Notes on a minibinder against a cyanobacterial OmpA-like domain

Target, OmpA-like domain-containing protein from Cyanophyceae (possibly one domain of the full protein): MAKKIEENFNKYDIDTVVVVGQTDGQSVGNRVSNLDKTLEKSATGNLPISKLTPGSNADLGLIRALAVVKELQRIFADNNPVETLDAQKSFRAYSAGQLTLPNGTFAEPNPKPDAQRRRIEIRFTKTRKTITAE
Starting binder, 85 residues: SGEEQRRQTLMQILDLVFEIVEEEVPGQEWDELTVVADMDGDRARVTMTLRLPDGSYLPVHPKPKKLRELERAFERLMRLLDEVQ

Predicted starting complex, target first:
Amino acid sequence: MAKKIEENFNKYDIDTVVVVGQTDGQSVGNRVSNLDKTLEKSATGNLPISKLTPGSNADLGLIRALAVVKELQRIFADNNPVETLDAQKSFRAYSAGQLTLPNGTFAEPNPKPDAQRRRIEIRFTKTRKTITAE
Amino acid sequence: SGEEQRRQTLMQILDLVFEIVEEEVPGQEWDELTVVADMDGDRARVTMTLRLPDGSYLPVHPKPKKLRELERAFERLMRLLDEVQ
């Protein structure tokens, strides 16, 4: 299964995966963010996602996106036993405190309460080829 | 574990996404594929969109059965993500 996923990424020349997380505006309560001290350790190391404490819905969106990115990275790490994360793929996690429309423009970041606020977005970007005009 | 369940669910999502691309838009040139899961209560609504080299957008429309499989996989992923906190 993981081998098939790598084959598809190579078939379609995917070199970058972006994950964008957004929550429905549920209160994070009175929790104080610890992301200043923990985010990099979780993103680049072994600190579990469960140790991250959000202080806002933007923080929560980021934590969710990072959870997805870490599992995507693990899929490719299992296929490449050499410990190199630059093995042709880039994974990025973002929070949608600013909602990006499918055409790449920013939507107004003024969330209204409705049933469709929770979302996750995954973007697969190909390696670009430059065509020289004659 | 929750990590393993998320990983298995993501692998299913990736398999479905690329199967849909191969089935619905074979040979189509594109720069970027965007997959969005929006929750309406417990139900996921999934959309797939290509960005073409000229900067325009082309929706990808999975067949109903395949779309429902993808939506169910995202529903499971979102539940697992809720459990992280």

The structures and the outcomes below were all computed; no binding was measured, and whether any of these designs binds is unknown.

The site on the target combined two helical stretches, roughly Ala2 to Tyr12 and Leu60 to Asp78, with the strand from Arg119 to Lys126. It offered greasy surface (Ile5, Phe9, Val68, Leu72, Ile75, Phe124) ringed by charge, much of it positive (Lys4, Lys11, Arg64, Arg74, Arg119, Arg123), with Glu71 and Asp78 as acidic spots. In the starting model, the binder's first strand, residues 31 to 40, paired backbone to backbone with the target strand. Its first helix lay against both target helical stretches, with Leu10, Leu14 and Phe18 on the greasy surface and Arg6, Arg7, Glu19 and Glu22 making salt bridges. Its second helix added Phe74, Met78, Leu81 and Asp82. This starting binder was the first incumbent.

The first design carried Asp40→Glu, at the end of the binder's first strand, where Asp40 only grazed the target's Gln116. The predicted interface score for Asp40→Glu was likely equal to that of the incumbent, which stayed in place. Glu40 brushed the target's Ala115 instead. Both side chains are acidic and differ little in length, so a small effect is unsurprising.

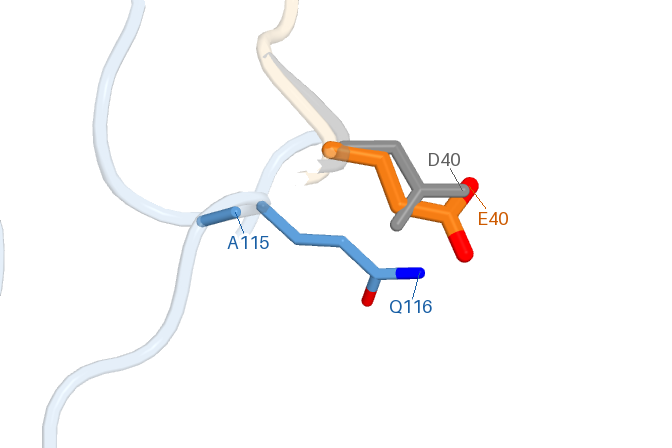
Close-up of Asp40→Glu with the target's Ala115 and Gln116; the old side chain is gray, the new one orange and the target's residues blue. Each close-up shows one of several predicted models, with close polar atoms joined by dashes; the text goes by what most predictions agree on, which may be fewer bonds.

The next design had Met11→Arg, on the first helix. Met11 sat against Met1, Ala2, Ile5 and Ile75 of the target. The call for Met11→Arg: predicted binding flat, incumbent unchanged. Arg11 kept its contact with the target's Ile5 and Ile75, gave up Met1 and Ala2, and formed a salt bridge with Asp78. The new charge pair probably offset the lost greasy contact.

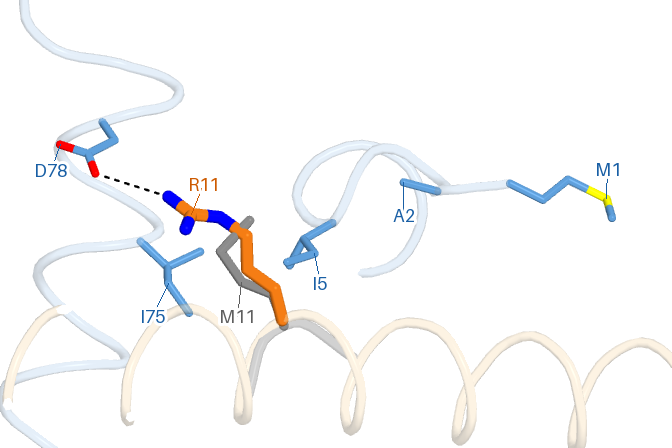
Close-up of Met11→Arg with the target's Met1, Ala2, Ile5, Ile75 and Asp78.

A triple design followed: Trp30→Phe, Asp40→Glu and Tyr57→Phe. Trp30, in the loop before the first strand, covered the target's Tyr12, Ile14 and Lys126. Asp40 grazed Gln116, and Tyr57, on the third strand, had no lasting contact with the target. The log entry for the three together: binder likely on par with the incumbent, by prediction, so none was kept. Phe30 held on to the target's Tyr12 but not Ile14 or Lys126, and neither Glu40 nor Phe57 made a stable contact. Phe is smaller than Trp but still aromatic, which may be enough beside Tyr12.

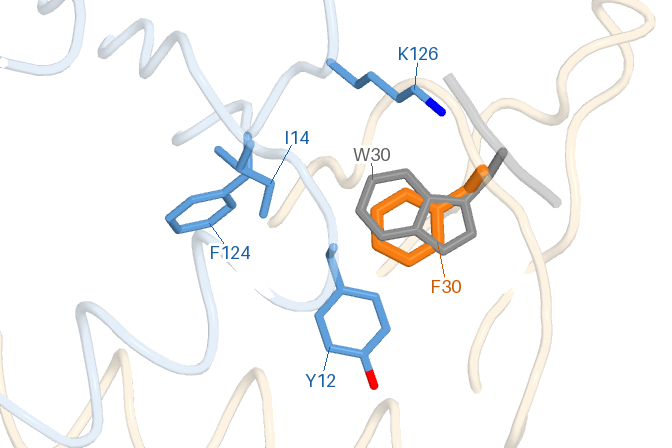
Close-up of Trp30→Phe with the target's Tyr12, Ile14, Phe124 and Lys126.

Leu33→Phe came next, in the first strand. Leu33 paired with the target's Phe124 through the backbone and also touched it with its side chain. The predicted interface score for Leu33→Phe was likely equal to the incumbent's, and Leu33 stayed. Phe33 kept both contacts. One greasy side chain had replaced another, so the modelled interface had little reason to shift.

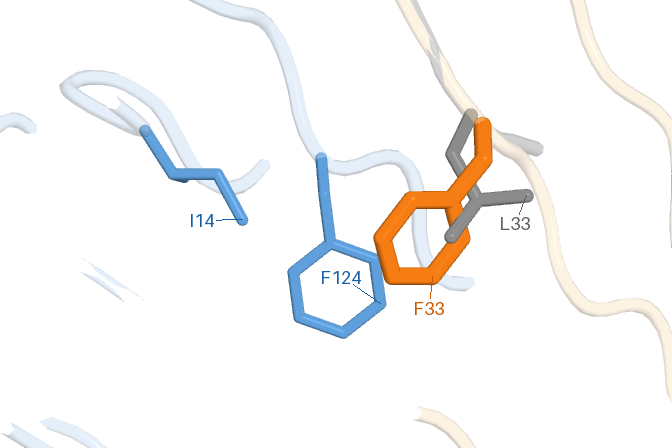
Close-up of Leu33→Phe with the target's Ile14 and Phe124.

The next mutation was Asp38→Glu, further along the same strand, where Asp38 formed a salt bridge with the target's Arg119. The call for Asp38→Glu: predicted binding flat, with no change of incumbent. Glu38 left Arg119 and rested against the target's Pro102. The computed ranking thus did not seem to depend on that salt bridge, perhaps because charge pairs at a surface also compete with water.

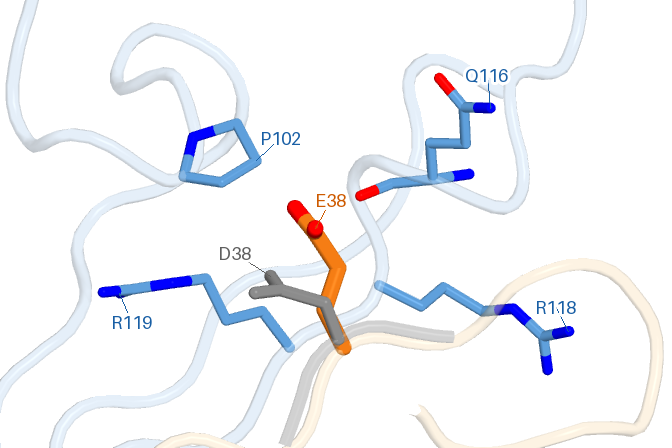
Close-up of Asp38→Glu with the target's Pro102, Gln116, Arg118 and Arg119.

Another triple combined Glu22→Ala, Asp40→Glu and Gln85→Asn. Glu22, on the first helix, made a salt bridge with the target's Lys11 and a hydrogen bond to Tyr12. Asp40 grazed Gln116. Gln85, at the C-terminal end, hydrogen-bonded to Arg31 and touched Pro54 and Leu60. Logged as a set, the binder was predicted to be on par with the incumbent, which was retained. Ala22 only skimmed the target's Lys11 and Tyr12, Glu40 still grazed Gln116, and Asn85 kept a hydrogen bond to Arg31 through its backbone alone. Ala cannot replace the charge of Glu22, yet the set held level; the contacts do not say why.

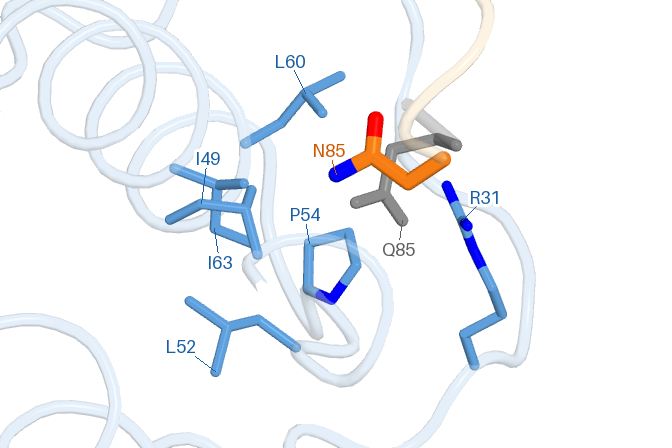
Close-up of Gln85→Asn with the target's Arg31, Ile49, Leu52, Pro54, Leu60 and Ile63.

Tyr57→Phe was then tried alone, on the third strand, where Tyr57 had no stable contact with the target. Its predicted interface score was likely equal to the incumbent's, so the mutation was not carried on. Phe57 made no stable contact either. A change that removes one hydroxyl away from the interface would be expected to matter little.

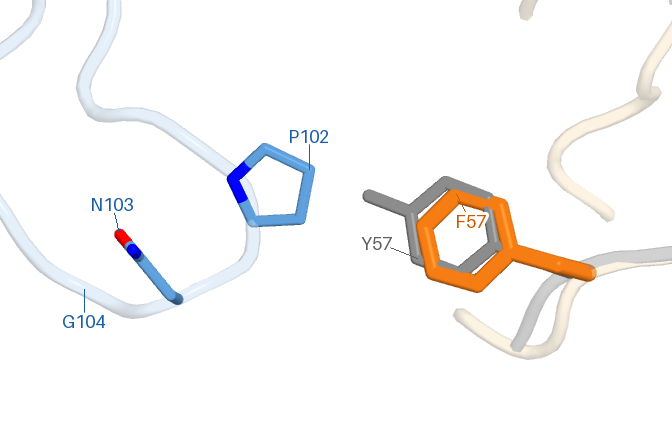
Close-up of Tyr57→Phe with the target's Pro102, Asn103 and Gly104.

The following design joined Met11→Arg, Trp30→Phe and Asp38→Val. In the incumbent, Met11 lay on the target's Met1, Ala2, Ile5 and Ile75, Trp30 on Tyr12, Ile14 and Lys126, and Asp38 was salt-bridged to Arg119. The call for the trio: predicted binding up. It became the new incumbent, with all three mutations carried forward. Arg11 touched the target's Ile5 and Ile75, this time without the Asp78 salt bridge. Phe30 kept Tyr12, and Val38 still lay against Arg119. The backbone hydrogen bond from the binder's Gly41 to Arg118 was lost. Val38 was the one change not seen before, and a branched, greasy residue suits a strand, but no design isolated it, so the gain belongs to the set.

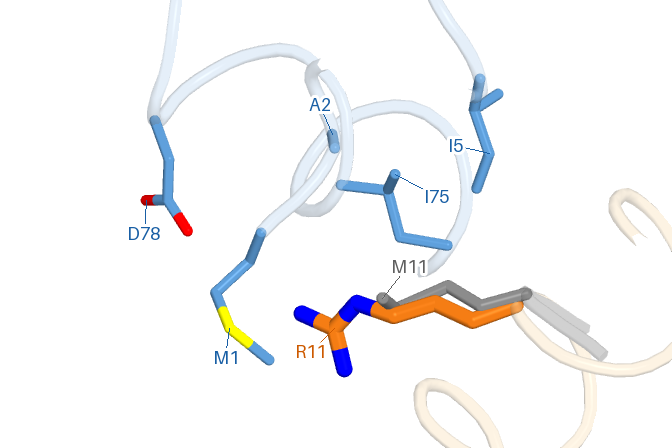
Close-up of Met11→Arg with the target's Met1, Ala2, Ile5, Ile75 and Asp78.

On this new incumbent, the next design carried Glu3→Pro, Arg11→Met and Leu14→Ile, all on the first helix. Glu3 was salt-bridged to the target's Arg74 but close to the like-charged Glu71; Arg11 touched Ile5 and Ile75; Leu14 touched Ile5, Leu72 and Phe124. The log entry: binder likely on par with the incumbent, by prediction, and nothing was kept. Pro3 only skimmed Glu71, Met11 regained Met1 and Ala2, and Ile14 lost Leu72. The gain in greasy contact at position 11 may have balanced the losses nearby.

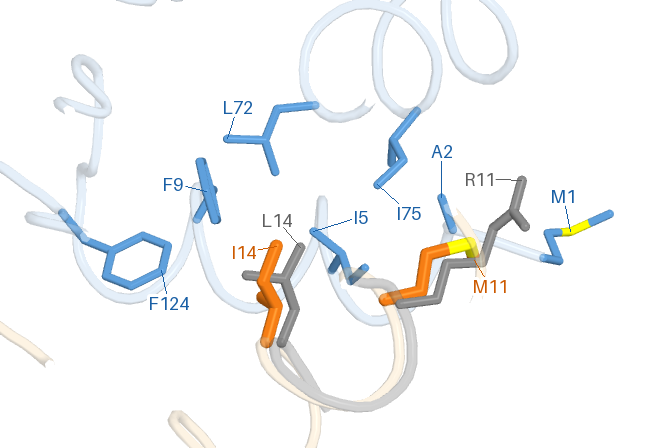
Close-up of Arg11→Met and Leu14→Ile with the target's Met1, Ala2, Ile5, Phe9, Leu72, Ile75 and Phe124.

Asp40→Tyr returned to the end of the first strand, where Asp40 now had no stable contact. The predicted interface score for Asp40→Tyr was likely equal to that of the incumbent, which stood. Tyr40 settled against the target's Gln116. The larger side chain reached the target, but one added contact at the rim was apparently worth little.

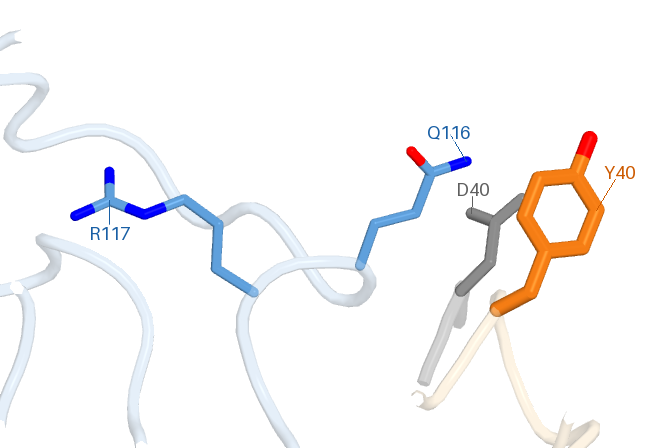
Close-up of Asp40→Tyr with the target's Gln116 and Arg117.

Arg7→Lys, Ala37→His and Phe74→His were tried together. Arg7, on the first helix, touched the target's Glu71, Arg74 and Ile75 and was salt-bridged to Glu71. Ala37, on the first strand, paired with Ile120 through the backbone. Phe74, on the second helix, covered Ile120 and Ile122. The call for the set: predicted binding flat, incumbent kept. Lys7 moved its salt bridge to Asp78, His37 kept the backbone pairing, and His74 lost its stable contacts. Lys preserves the positive charge of Arg, but the contacts do not explain how the loss at position 74 went unpunished.

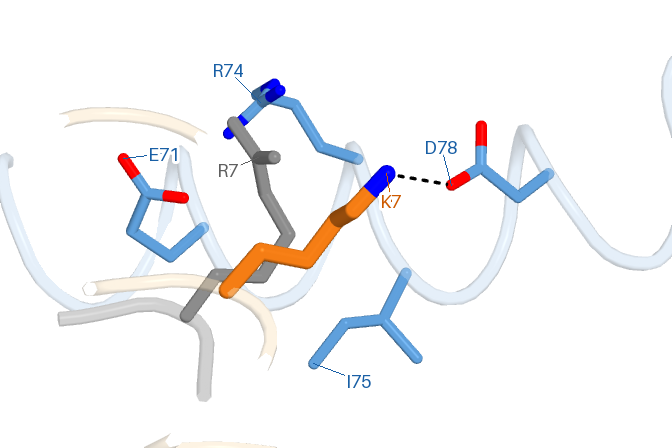
Close-up of Arg7→Lys with the target's Glu71, Arg74, Ile75 and Asp78.

Glu32→Trp changed the first strand, where Glu32 lay along the target's Arg123 and hydrogen-bonded to Thr125. Logged result: binder predicted on par with the incumbent, and Glu32 stayed. Trp32 lay on both Arg123 and Thr125, while the salt bridge between the binder's Glu3 and Arg74 disappeared. A broad aromatic surface can rest on an arginine, which may make up for the lost acid.

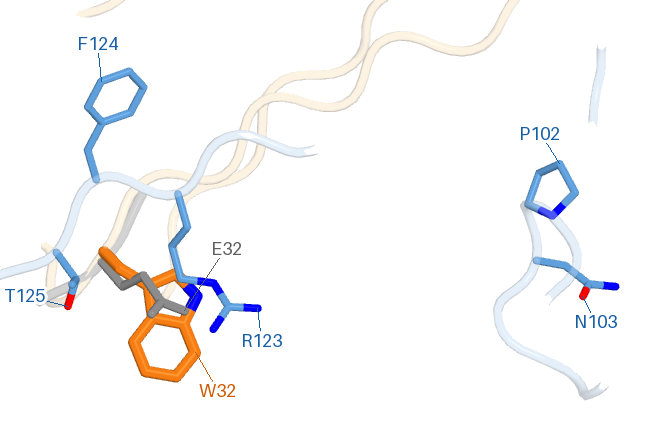
Close-up of Glu32→Trp with the target's Pro102, Asn103, Arg123, Phe124 and Thr125.

Arg11→Thr revisited the first helix, where Arg11 touched the target's Ile5 and Ile75. The predicted interface score for Arg11→Thr was likely equal to the incumbent's, so Arg11 remained. Thr11 touched Met1 and Ile5 but no longer Ile75, consistent with its shorter side chain.

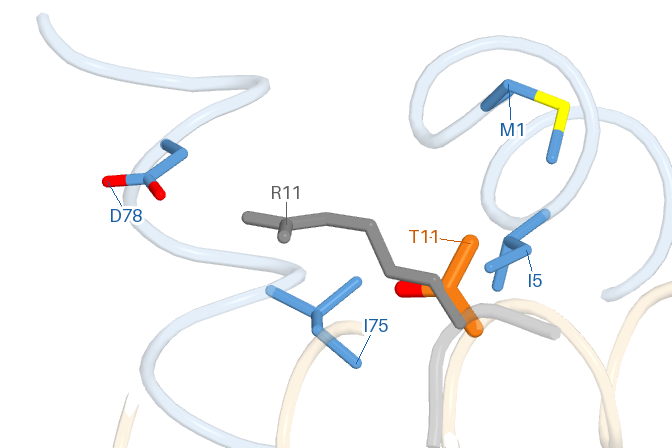
Close-up of Arg11→Thr with the target's Met1, Ile5, Ile75 and Asp78.

Phe18→Leu, also on the first helix, altered a residue that contacted the target's Asn8, Phe9, Tyr12, Ile14 and Phe124. The call for Phe18→Leu: predicted binding flat, and Phe18 was kept. Leu18 held only Asn8 and Phe9, while the binder's Leu14 picked up Phe9 and Ile75. Leu is smaller but still greasy, and the neighbor's new contacts may have covered part of the loss.

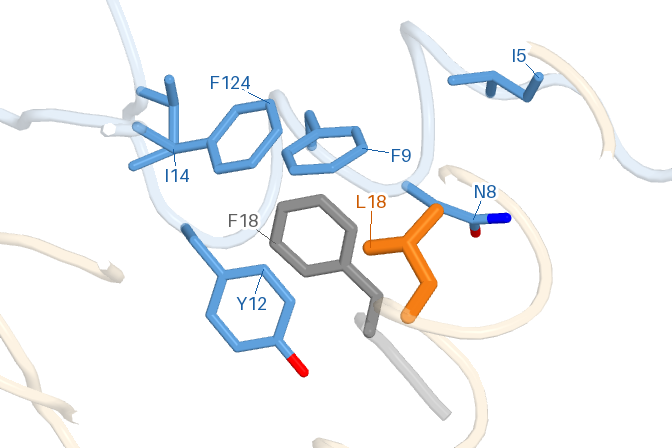
Close-up of Phe18→Leu with the target's Ile5, Asn8, Phe9, Tyr12, Ile14 and Phe124.

Arg6→His, Phe18→Tyr and Leu33→Ser formed the next set. Arg6 only grazed the target's Ala67 and Glu71, Phe18 made the five contacts just described, and Leu33 met Phe124 with both backbone and side chain. The log entry: binder likely on par with the incumbent, by prediction, which was left as it was. His6 lay against Glu71, Tyr18 lost only Ile14, and Ser33 kept the backbone pairing but not the side-chain contact. Tyr retains the aromatic ring of Phe, which probably preserved most of that patch.

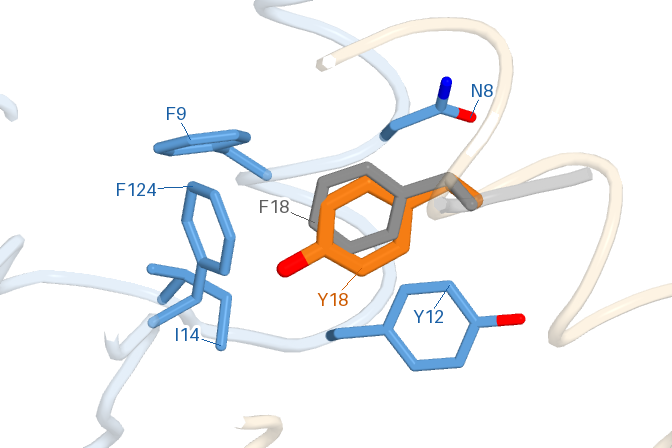
Close-up of Phe18→Tyr with the target's Asn8, Phe9, Tyr12, Ile14 and Phe124.

Asp82→Glu changed the second helix, where Asp82 was salt-bridged to the target's Arg64. The predicted interface score for Asp82→Glu was likely better than that of the incumbent, and this single mutation was carried forward. Yet Glu82 only skimmed Arg64 and Arg118, and the binder's Met39 and Met78 lost contacts with Arg118 and Ile120. The negative charge beside two arginines was kept, but the contacts do not explain the gain.

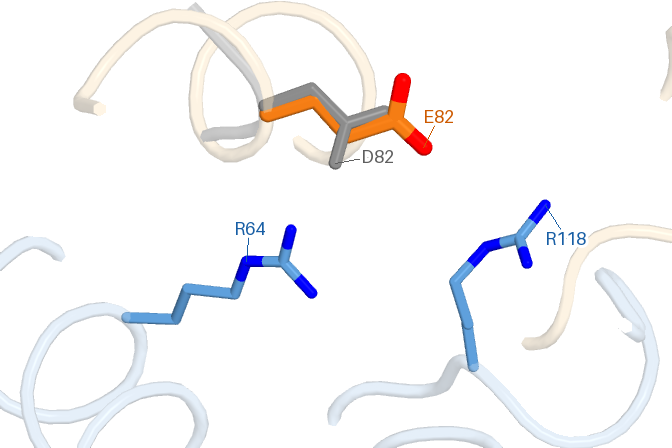
Close-up of Asp82→Glu with the target's Arg64 and Arg118.

Glu3→Asp, Leu10→Tyr and Leu33→Phe were then combined. Glu3 was salt-bridged to the target's Arg74 and close to Glu71, Leu10 touched Val68, Glu71 and Leu72, and Leu33 met Phe124. The call for the set: predicted binding flat, incumbent unchanged. Asp3 lost the Arg74 salt bridge, Tyr10 added Ile75, and Phe33 kept both contacts with Phe124. The binder's Arg6 took over the Glu71 salt bridge from Arg7. Tyr is larger than Leu, which fits its extra contact.

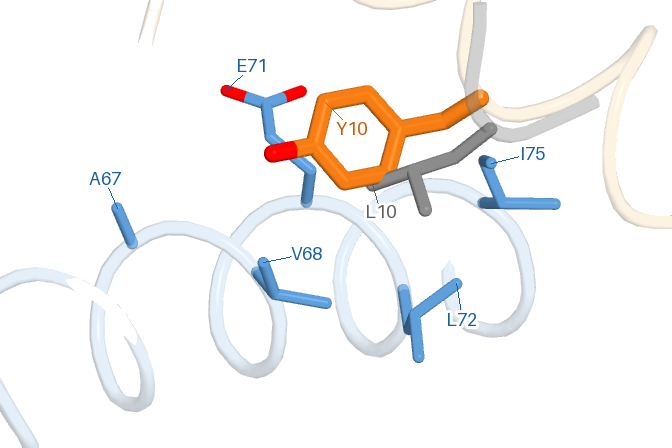
Close-up of Leu10→Tyr with the target's Ala67, Val68, Glu71, Leu72 and Ile75.

The last design carried Arg6→Asn, Val38→Leu and Gln85→Leu. Arg6 grazed the target's Ala67 and Glu71, Val38 lay on Gln116 and Arg119, and Gln85 touched Leu60. Logged for the three: binder predicted on par with the incumbent, so none was adopted. Asn6 only grazed Glu71, Leu38 kept both of Val38's contacts, and Leu85 moved to Ile63 and Arg64. Val and Leu are similar greasy residues, which fits the unchanged contacts at position 38.

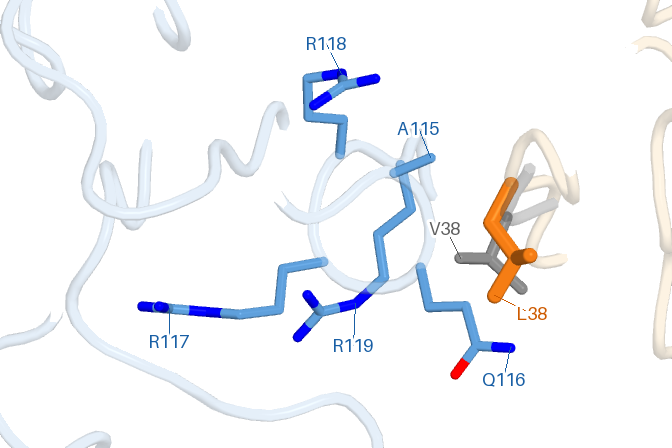
Close-up of Val38→Leu with the target's Ala115, Gln116, Arg117, Arg118 and Arg119.

The overall best was therefore the starting binder with Met11→Arg, Trp30→Phe, Asp38→Val and Asp82→Glu, predicted to be better than the start.
Final binder: SGEEQRRQTLRQILDLVFEIVEEEVPGQEFDELTVVAVMDGDRARVTMTLRLPDGSYLPVHPKPKKLRELERAFERLMRLLEEVQ

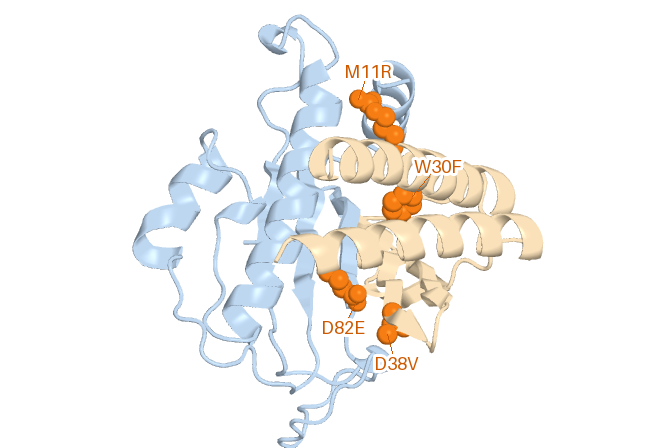
The whole final complex, target pale blue and binder pale orange, with the side chains that differ from the start as orange spheres.

What this target wants, as far as the predictions go, is a strand that pairs with its Ile120 to Lys126 edge and a helix that covers its greasy patch. Along the strand, binder positions 31, 33, 35 and 37 carry the backbone pairing, and the side chain at 33 looked free to vary: Phe, and Ser within a set, both held level. Position 38 accepted Val or Leu against Arg119, and Val arrived with a predicted gain shared with two other mutations. On the first helix, positions 10, 14 and 18 call for greasy or aromatic side chains, though none proved strict about which. Position 11 tolerated Met, Arg and Thr, and position 30 took Phe in place of Trp. Near Arg64 and Arg118, an acid at position 82 is favored, Glu over Asp, the only gain tied to a single mutation.

No mutation was predicted to be clearly worse, so what to avoid rests mostly on general chemistry: placing positive charge against the target's arginines, or burying polar groups against Ile5, Leu72 and Phe124 without a partner. The predictions also caution against counting contacts: salt bridges at positions 22, 38 and 82 were lost without a predicted penalty, and new contacts at position 40 brought no predicted gain.